# An antibody Fv against V-type proton ATPase subunit F

The target, subunit F from Vanderwaltozyma polyspora: MSVDKRTLIAVIGDEDTTTGLLLAGIGQITKETNEKNFFIYEDGKTTKEQILNNFINYTQERQDIAILLINQHIAEKIRSDIDNYTNAFPAILEIPSKDHPYDPEKDSVLKRVRRLFGE

The starting Fv: VH: EVQLVESGGGLVQPGGSLRLSCAASGFTVRKSIMNWVRQAPGKGLEWVGEIFQFVFLVTTHYAESVKGRFTISRDDSKNSLYLQMNSLKTEDTAVYYCAREGGGVPFIGLGYNGEAPWGQGTTVTVSS VL: DIVMTQTPLSLSVTPGQPASISCKSSQSLEDILFGNALNWVLQKPGQSPQRLIYEASNRSSGVPDRFSGSGSGTDFTLKISRVEAEDVGVYYCMQSLGPLTFGQGTKLEIK

Folding the sequences together gives this model.
């Protein structure tokens, strides 16, 4: 494949997280391809296979994603695949959700994400 | 253009309180990493604290010298940042600046302005 | 806390001559997304601070090209190729990898 410019941010998150990020302009649809740059996790409905397929799509099949944002509690469901992920890009950033506690010692991740989307 | 304007400084006795304001224009405070930085007379720059928000989580951090006494907040409707200073000490005497931490990731082409303005500062004097 | 150490703490420079300021951090400032999280800030007499350099080597808008930054990891340098009278002030290195910390400052004087 040709060298792609990685300029986009993708999201795997619950409804509240994903909606908040979309309102901030993150994870929108790519106009040229009509591809979604987000996947909404629904508790009790979304399977591990669906999470993994979207993870593989954003990290391996897509060549234009620079960063994947994923809720920490969702990332735990595919922990082995994330731990085996060795590529420098896209960077995988695990973020909090409203309904799941986040480790405050990882506030540096939140700051890095905020820096990406400053005005 | 981006701009920050501090206000609320003045003379206060030890143990007193002050609230500093920082009005921002040209960018959105809620979408930014904001800092308070102070400079005692004849001294260098000293970080006081930060505030930033991720979706629904508002995060603040403080320098050990001010933790428990100072609180950073903001009013999104006024696009303004505040520093509430309680239990003031003489060593808190300084010019206080608000500053936006720059953003952007030039090598991946995210298209926003990473400007990092500082305000003009407001002077706090804590003296009996 | 990431400790920032500047040398020298003062410089007296003849106009038109070069100047160089060193900054060392207590830990690496490299970030895969943001490069080296090292900034140079100038505070001119009677003024508020202004950022000169971000990500170790990028000039902020409006900064003359006689200012250049270099370095990586823990060792950084600000150079002024030809010092002018308007360059007087105190120069701080500042890391932005975590909560901001500053070097002690380097006072630049003419003469």
């Amino acid at each position: 494949m040709s060298v792609d410019k990685r300029t986009l941010i993708a999201v795997i998150g619950d409804e509240d997280t994903t909606t908040g990020l979309l309102l901030a302009g993150i994870g929108q649809i790519t106009k040229e391809t009509n591809e979604k740059n987000f996947f909404i996790y629904e508790d009790g409905k979304t399977t591990k296979e669906q999470i993994l397929n979207n993870f593989i799509n954003y990290t391996q099949e897509r060549q234009d994603i620079a960063i994947l944002l994923i809720n920490q509690h969702i990332a735990e469901k595919i922990r082995s695949d994330i731990d085996n992920y060795t590529n420098a890009f896209p960077a995988i950033l695990e973020i909090p959700s409203k309904d799941h506690p986040y480790d405050p010692e990882k506030d540096s991740v939140l700051k890095r994400v905020r820096r990406l989307f400053g005005e | 253009e981006v701009q920050l304007v501090e206000s609320g400084g003045g003379l206060v006795q030890p143990g007193g309180s002050l609230r500093l304001s920082c009005a921002a224009s040209g960018f959105t405070v809620r979408k930014s990493i904001m800092n308070w930085v102070r400079q005692a007379p004849g001294k260098g720059l000293e970080w006081v604290g930060e505030i930033f928000q991720f979706v629904f989580l508002v995060t603040t951090h403080y320098a050990e010298s001010v933790k428990g006494r100072f609180t950073i907040s903001r009013d999104d409707s006024k696009n303004s940042l505040y520093l509430q200073m309680n239990s003031l000490k003489t060593e808190d005497t300084a010019v206080y600046y608000c500053a936006r931490e720059g953003g952007g990731v030039p090598f991946i082409g995210l298209g926003y302005n990473g400007e990092a303005p500082w305000g003009q500062g407001t002077t706090v004097t804590v003296s009996s | 806390d990431i400790v920032m150490t500047q040398t020298p703490l003062s410089l007296s420079v003849t106009p038109g001559q070069p100047a160089s300021i060193s900054c060392k951090s207590s830990q690496s400032l490299e970030d895969i997304l943001f490069g080296n999280a090292l900034n140079w800030v100038l505070q001119k007499p009677g003024q508020s601070p202004q950022r000169l350099i971000y990500e170790a080597s990028n000039r902020s808008s409006g900064v003359p090209d006689r200012f250049s930054g270099s370095g990586s990891g823990t060792d950084f340098t600000l150079k002024i190729s030809r010092v002018e009278a308007e360059d007087v002030g105190v120069y701080y290195c500042m890391q932005s990898l975590g909560p901001l910390t500053f070097g002690q400052g380097t006072k630049l004087e003419i003469k």

Binder residues carry H: (heavy) or L: (light), and target residues have no prefix. Numbering is sequential along each chain. All structures and binding effects here are computed, not measured.

The site centres on the target's C-terminal helix, with basic Lys111, Arg112, Arg114 and Arg115, and extends to the terminal Glu119. Hydrophobic patches lie alongside, around Leu21 and Pro96 and around Ile67 and Phe89. Each round modifies the reference, the best design so far.

## The C-terminal helix and its flanks

Round 1 changes H:Tyr112 to Phe in CDR-H3 and L:Pro99 to His in CDR-L3, and is predicted to leave binding about unchanged. Lacking the hydroxyl, Phe loses tyrosine's hydrogen bond to the Arg115 backbone, and the packing on Gly118 and Glu119 also goes. His, like Pro, only grazes Lys111. Neither change is kept.

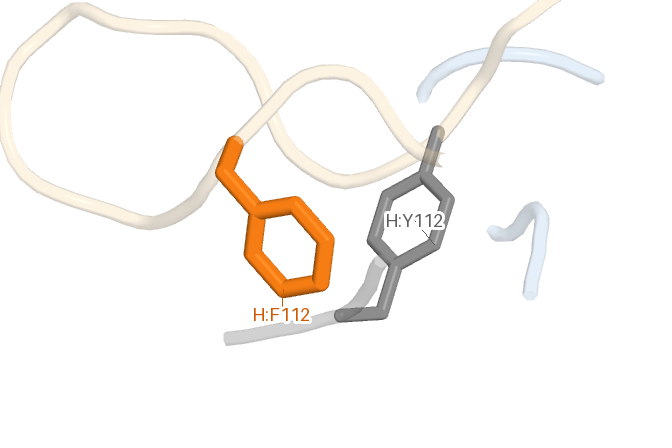
H:Tyr112 to Phe, old side chain gray and new orange, with no target residue (blue in other close-ups) near enough to draw. These views use one predicted model apiece and draw its polar contacts as dashes; some don't hold up in repeat predictions, and the text doesn't count them.

In round 2, the sequence with H:Phe54 to Ile in CDR-H2 and L:Pro99 to Tyr is modelled to bind far more loosely, and is dropped. H:Phe54 nestles among Leu21, Ile95, Pro96, Leu110 and Val113. The smaller Ile may underfill that pocket, but the variant has no reliable structure, and Tyr could share the blame.

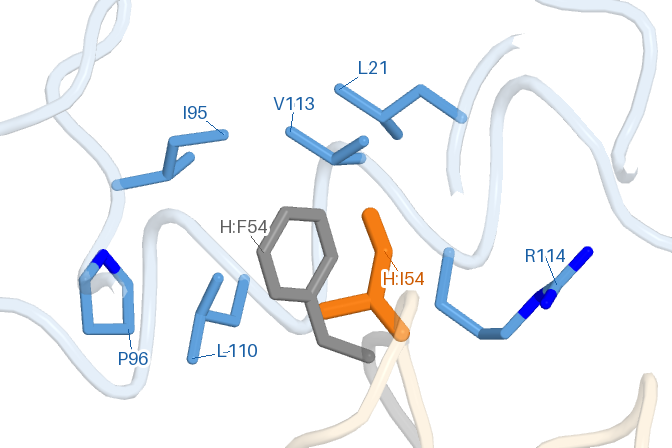
H:Phe54 to Ile, with Leu21, Ile95, Pro96, Leu110 and Val113.

Here's the takeaway for round 3, H:Tyr112 to Met: predicted binding holds about steady, so the reference stays. Met rests against Arg115 and Gly118 without the hydrogen bond. Together with round 1, this suggests that the bond is dispensable.

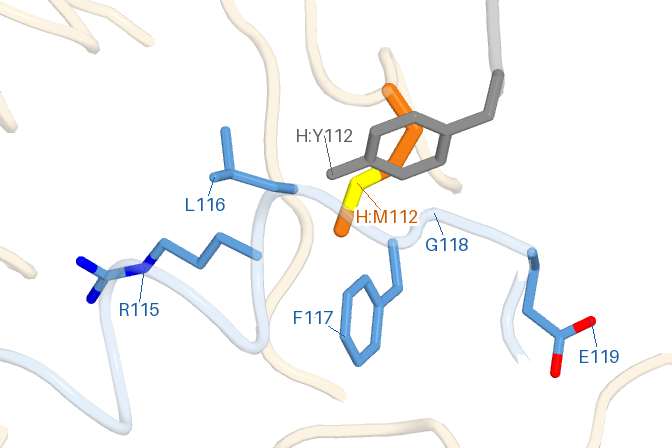
H:Tyr112 to Met, with Arg115 through Glu119.

Round 4, H:Phe56 to Ile in CDR-H2 and L:Leu33 to Trp in CDR-L1, is predicted to weaken binding greatly. In the reference, Phe lies against Ser97 and Lys98, and Leu against Ile67. Losing a flat ring or adding a bulky one could spoil the fit, though the new complex is too uncertain to tell.

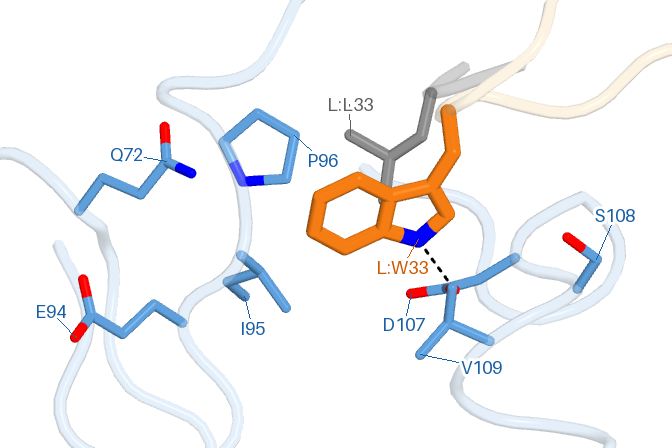
L:Leu33 to Trp, overlaid, with target residues including Gln72, Ile95 and Val109.

Round 5's sequence, with H:Glu50 to Asp in CDR-H2 and L:Phe34 to Glu in CDR-L1, is expected to bind far more loosely. It cannot be placed reliably. The shorter Asp may miss the salt bridge H:Glu50 makes with Lys111. L:Phe34 covers Arg112, Arg115 and Leu116, packing that a carboxylate may replace poorly despite the nearby positive charge.

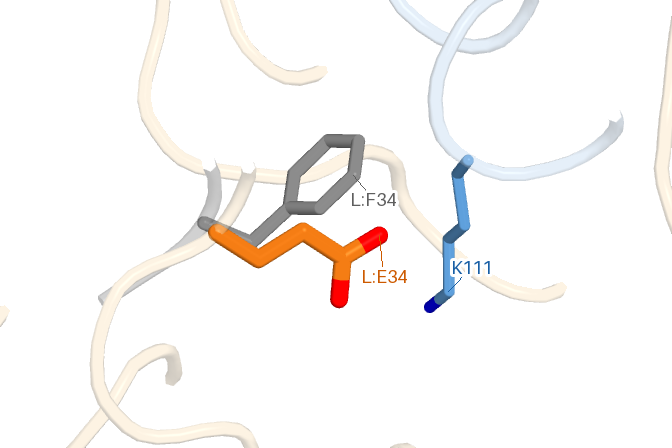
L:Phe34 to Glu, overlaid, with Lys111.

For round 6, H:Arg30 to Asp in CDR-H1 and H:Leu110 to Trp in CDR-H3, the takeaway is that predicted binding deteriorates sharply. The original Arg only brushes Arg114, while Leu sits against Ile9. With no trustworthy new geometry, charge reversal and added bulk both remain possible causes.

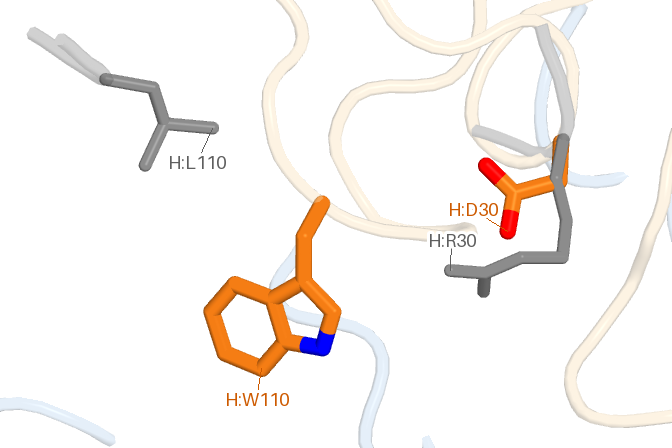
H:Leu110 to Trp and H:Arg30 to Asp, overlaid, with no target residue near enough to draw.

Round 7, H:Phe52 to Glu in CDR-H2 and L:Phe34 to Trp, is predicted to weaken binding greatly. Both original rings lie on the helix, H:Phe52 across Leu110, Lys111 and Arg114. Lys and Arg have long nonpolar stems that plausibly suit a phenyl ring, but the variant's own contacts are unresolved. The starting design remains the reference.

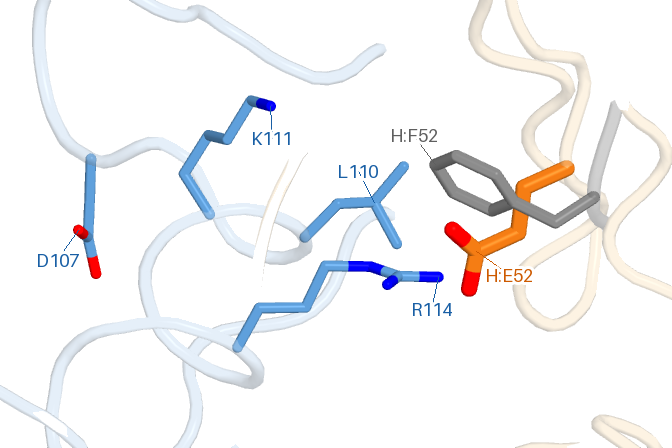
H:Phe52 to Glu, with Asp107, Leu110, Lys111 and Arg114.

## The heavy-chain loops and the hydrophobic patches

In round 8, the sequence with H:Leu57 to Phe in CDR-H2 and H:Ile108 to Leu in CDR-H3 is modelled to bind more tightly, and becomes the reference. H:Leu57 hardly reaches Pro96 and Leu110, whereas Phe settles on Pro96 and Ser97. Position H:108 touches Ala66 either way. Aromatic rings pack well against proline, a plausible explanation, although neither change is tested alone.

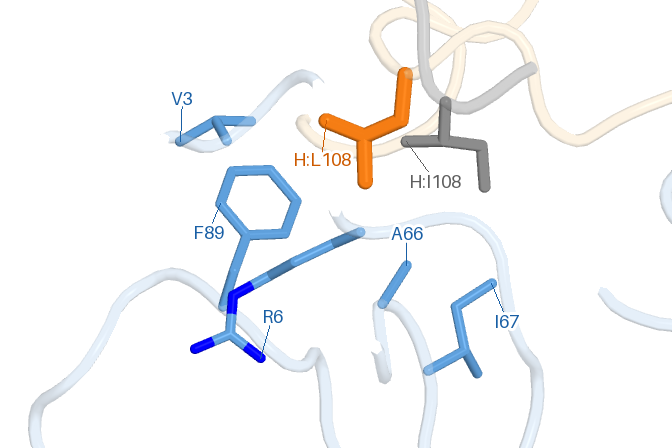
H:Ile108 to Leu, with Val3, Arg6, Ala66, Ile67 and Phe89.

The takeaway for round 9, H:Gly103 to Val in CDR-H3: predicted binding deteriorates sharply, so Gly stays. Contacts do not explain this, since Gly has no lasting ones and the variant's placement is uncertain. The loop may need a backbone shape that branched Val resists.

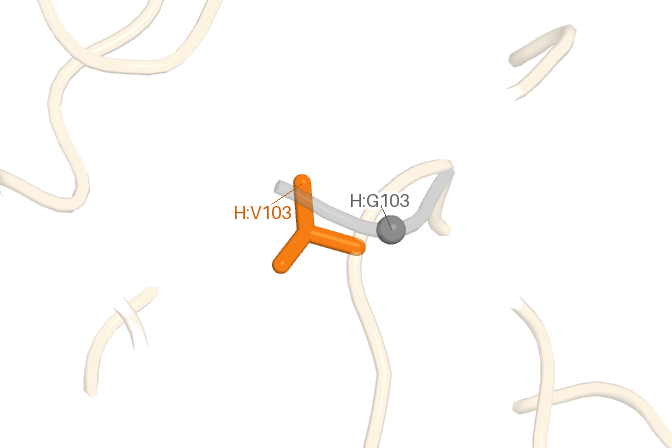
H:Gly103 to Val, overlaid, with no target residue near enough to draw.

Round 10, H:Leu110 to Arg and L:Asn58 to Lys in CDR-L2, is predicted to leave binding about unchanged. Leu by now only skims Thr7, while Arg lies along Ile26 and Leu116 and hydrogen-bonds to the Gly25 backbone. Position L:58 makes no steady contact either way. Losses elsewhere, including L:Phe34 against Arg115, may offset the gains. Neither change is kept.

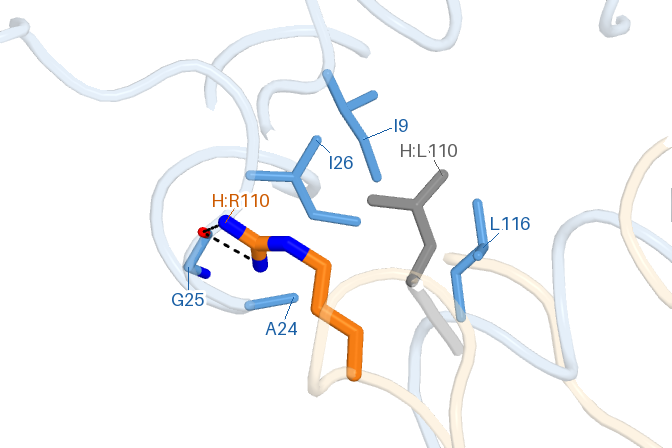
H:Leu110 to Arg, overlaid, with Ile9, Gly25, Ile26 and Leu116.

Round 11's sequence, with H:Phe52 to Glu and H:Phe56 to Pro, is expected to bind far more loosely, and is dropped. It removes one ring from the helix and another now touching Asp16, Thr17 and Lys98. Pro may also distort CDR-H2, though no dependable structure emerges to show it.

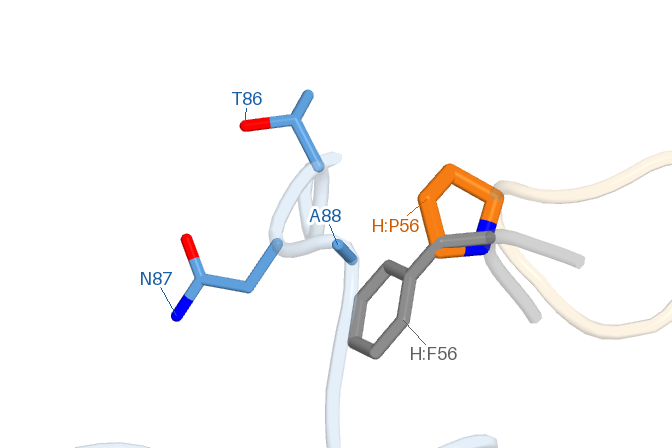
H:Phe56 to Pro, overlaid, with Thr86, Asn87 and Ala88.

For round 12, H:Lys31 to Phe in CDR-H1 and H:Phe107 to Gly in CDR-H3, predicted binding deteriorates and the reference stays. Where Lys now makes only glancing contacts, Phe meets Glu119 and hydrogen-bonds through its backbone to Arg114. Gly, however, gives up the ring against Phe89 and just grazes Lys5 and Thr7. That loss may outweigh the gain.

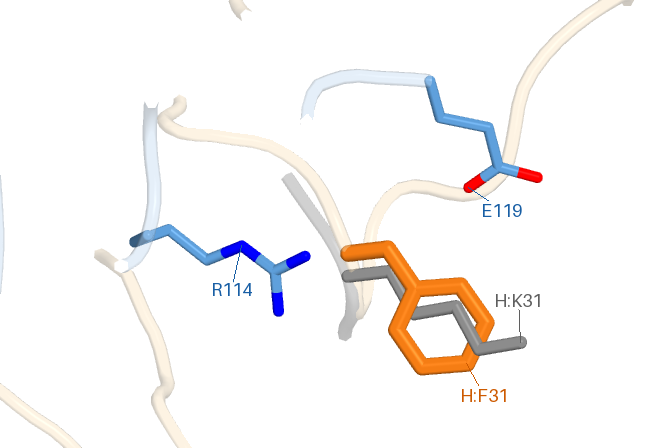
H:Lys31 to Phe, with Arg114 and Glu119.

Round 13, H:Val55 to Leu in CDR-H2 and L:Pro99 to His, is predicted to strengthen binding, and both changes enter the reference. Val scarcely reaches Gly20 and Leu21, while the longer Leu presses against both and against Thr17. His again only brushes Lys111. The contacts point toward Leu's reach, but its effect is not isolated.

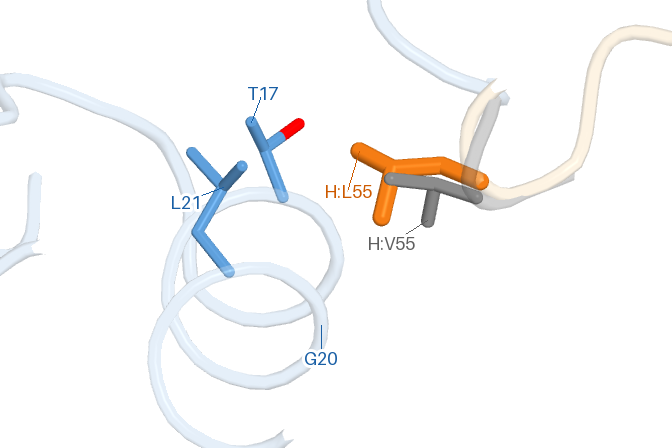
H:Val55 to Leu, with Thr17, Gly20 and Leu21.

## From Lys111 to the target's C-terminus

In round 14, the sequence with L:Ser96 to Asp and L:Gly98 to Gln, both in CDR-L3, is modelled to bind about as tightly, and is not kept. Before and after, these positions hydrogen-bond through their backbones to Arg115 and Lys111 respectively, which may explain the tolerance.

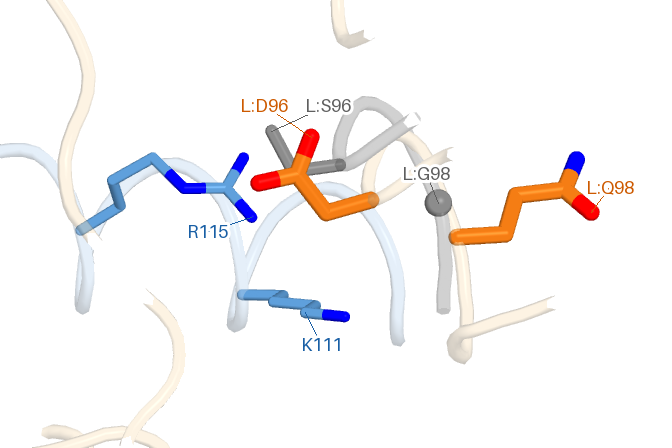
L:Ser96 to Asp and L:Gly98 to Gln, with Lys111 and Arg115.

Here's the takeaway for round 15, H:Phe27 to Lys in CDR-H1: predicted binding improves slightly, giving a new reference. Phe hardly meets Glu119, whereas Lys lies against it. A positive, flexible side chain plausibly suits this acidic chain end.

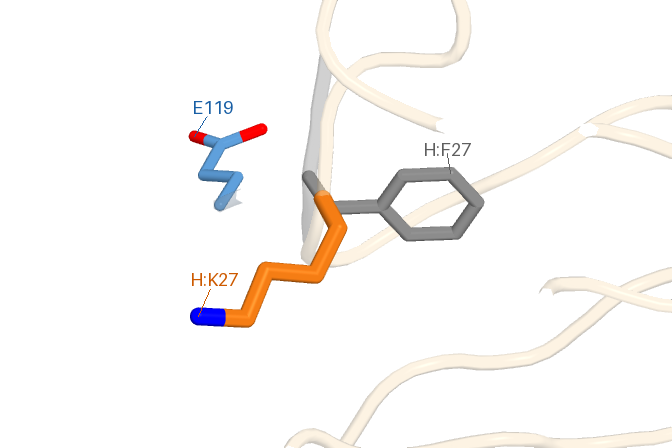
H:Phe27 to Lys, with Glu119.

Round 16, H:Leu110 to Arg and H:Gly111 to Lys in CDR-H3, is predicted to strengthen binding slightly, and both changes are kept. Arg trades Leu's faint touch on Leu116 for packing against Phe117, and H:Leu108 gains contact with Ile9. Position H:111 has no steady contact before or after. The same Arg brings no net gain in round 10, so the benefit may depend on its partner or on the intervening changes.

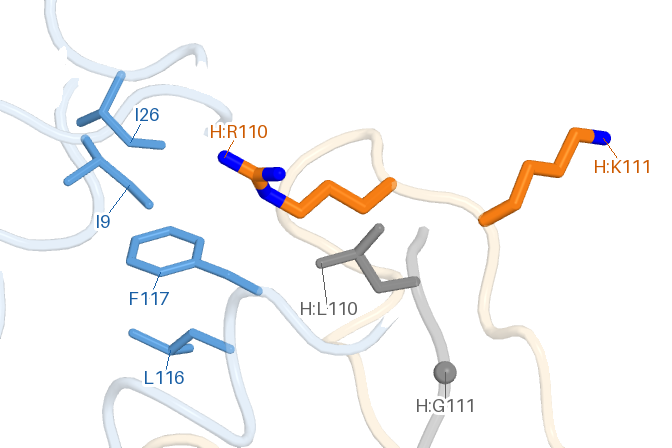
H:Leu110 to Arg and H:Gly111 to Lys, with Ile9, Ile26, Leu116 and Phe117.

## The whole interface

The best design comes from round 16: VH: EVQLVESGGGLVQPGGSLRLSCAASGKTVRKSIMNWVRQAPGKGLEWVGEIFQFLFFVTTHYAESVKGRFTISRDDSKNSLYLQMNSLKTEDTAVYYCAREGGGVPFLGRKYNGEAPWGQGTTVTVSS VL: DIVMTQTPLSLSVTPGQPASISCKSSQSLEDILFGNALNWVLQKPGQSPQRLIYEASNRSSGVPDRFSGSGSGTDFTLKISRVEAEDVGVYYCMQSLGHLTFGQGTKLEIK

It carries H:Lys27, H:Leu55, H:Phe57, H:Leu108, H:Arg110, H:Lys111 and L:His99. Its predicted binding is far better than the starting design's, with moderate confidence in the modelled interface.

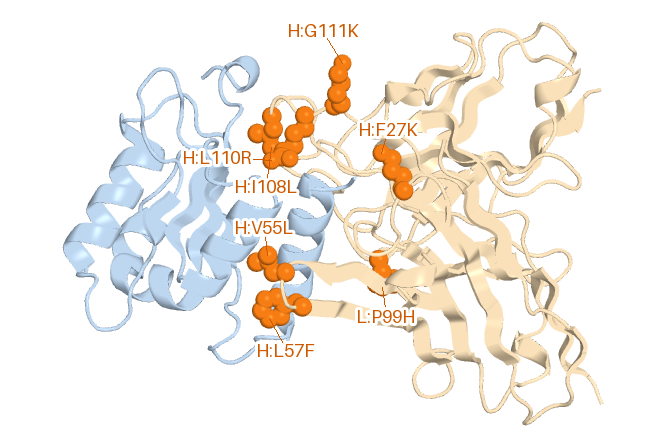
The final complex, target pale blue and binder pale orange, with side chains that differ from the start as orange spheres.

The predictions favor phenyl rings on the C-terminal helix, at H:52, H:54 and L:34, alongside salt bridges from H:Glu50, H:Glu101 and L:Asp31 to its basic residues. On the flanks they favor nonpolar side chains large enough to make contact: Leu at H:55 against Leu21, Phe at H:57 against Pro96, and Phe at H:107 against Phe89. Lys at H:27 adds a little beside Glu119, while H:112, L:96 and L:98 tolerate the replacements tried.

They disfavor Val in place of H:Gly103, as well as designs that replace the Phe at H:52, H:54, H:56, H:107 or L:34, or put Trp at L:33 or H:110. Of these cautions, only the one for H:Gly103 rests on a change tested alone.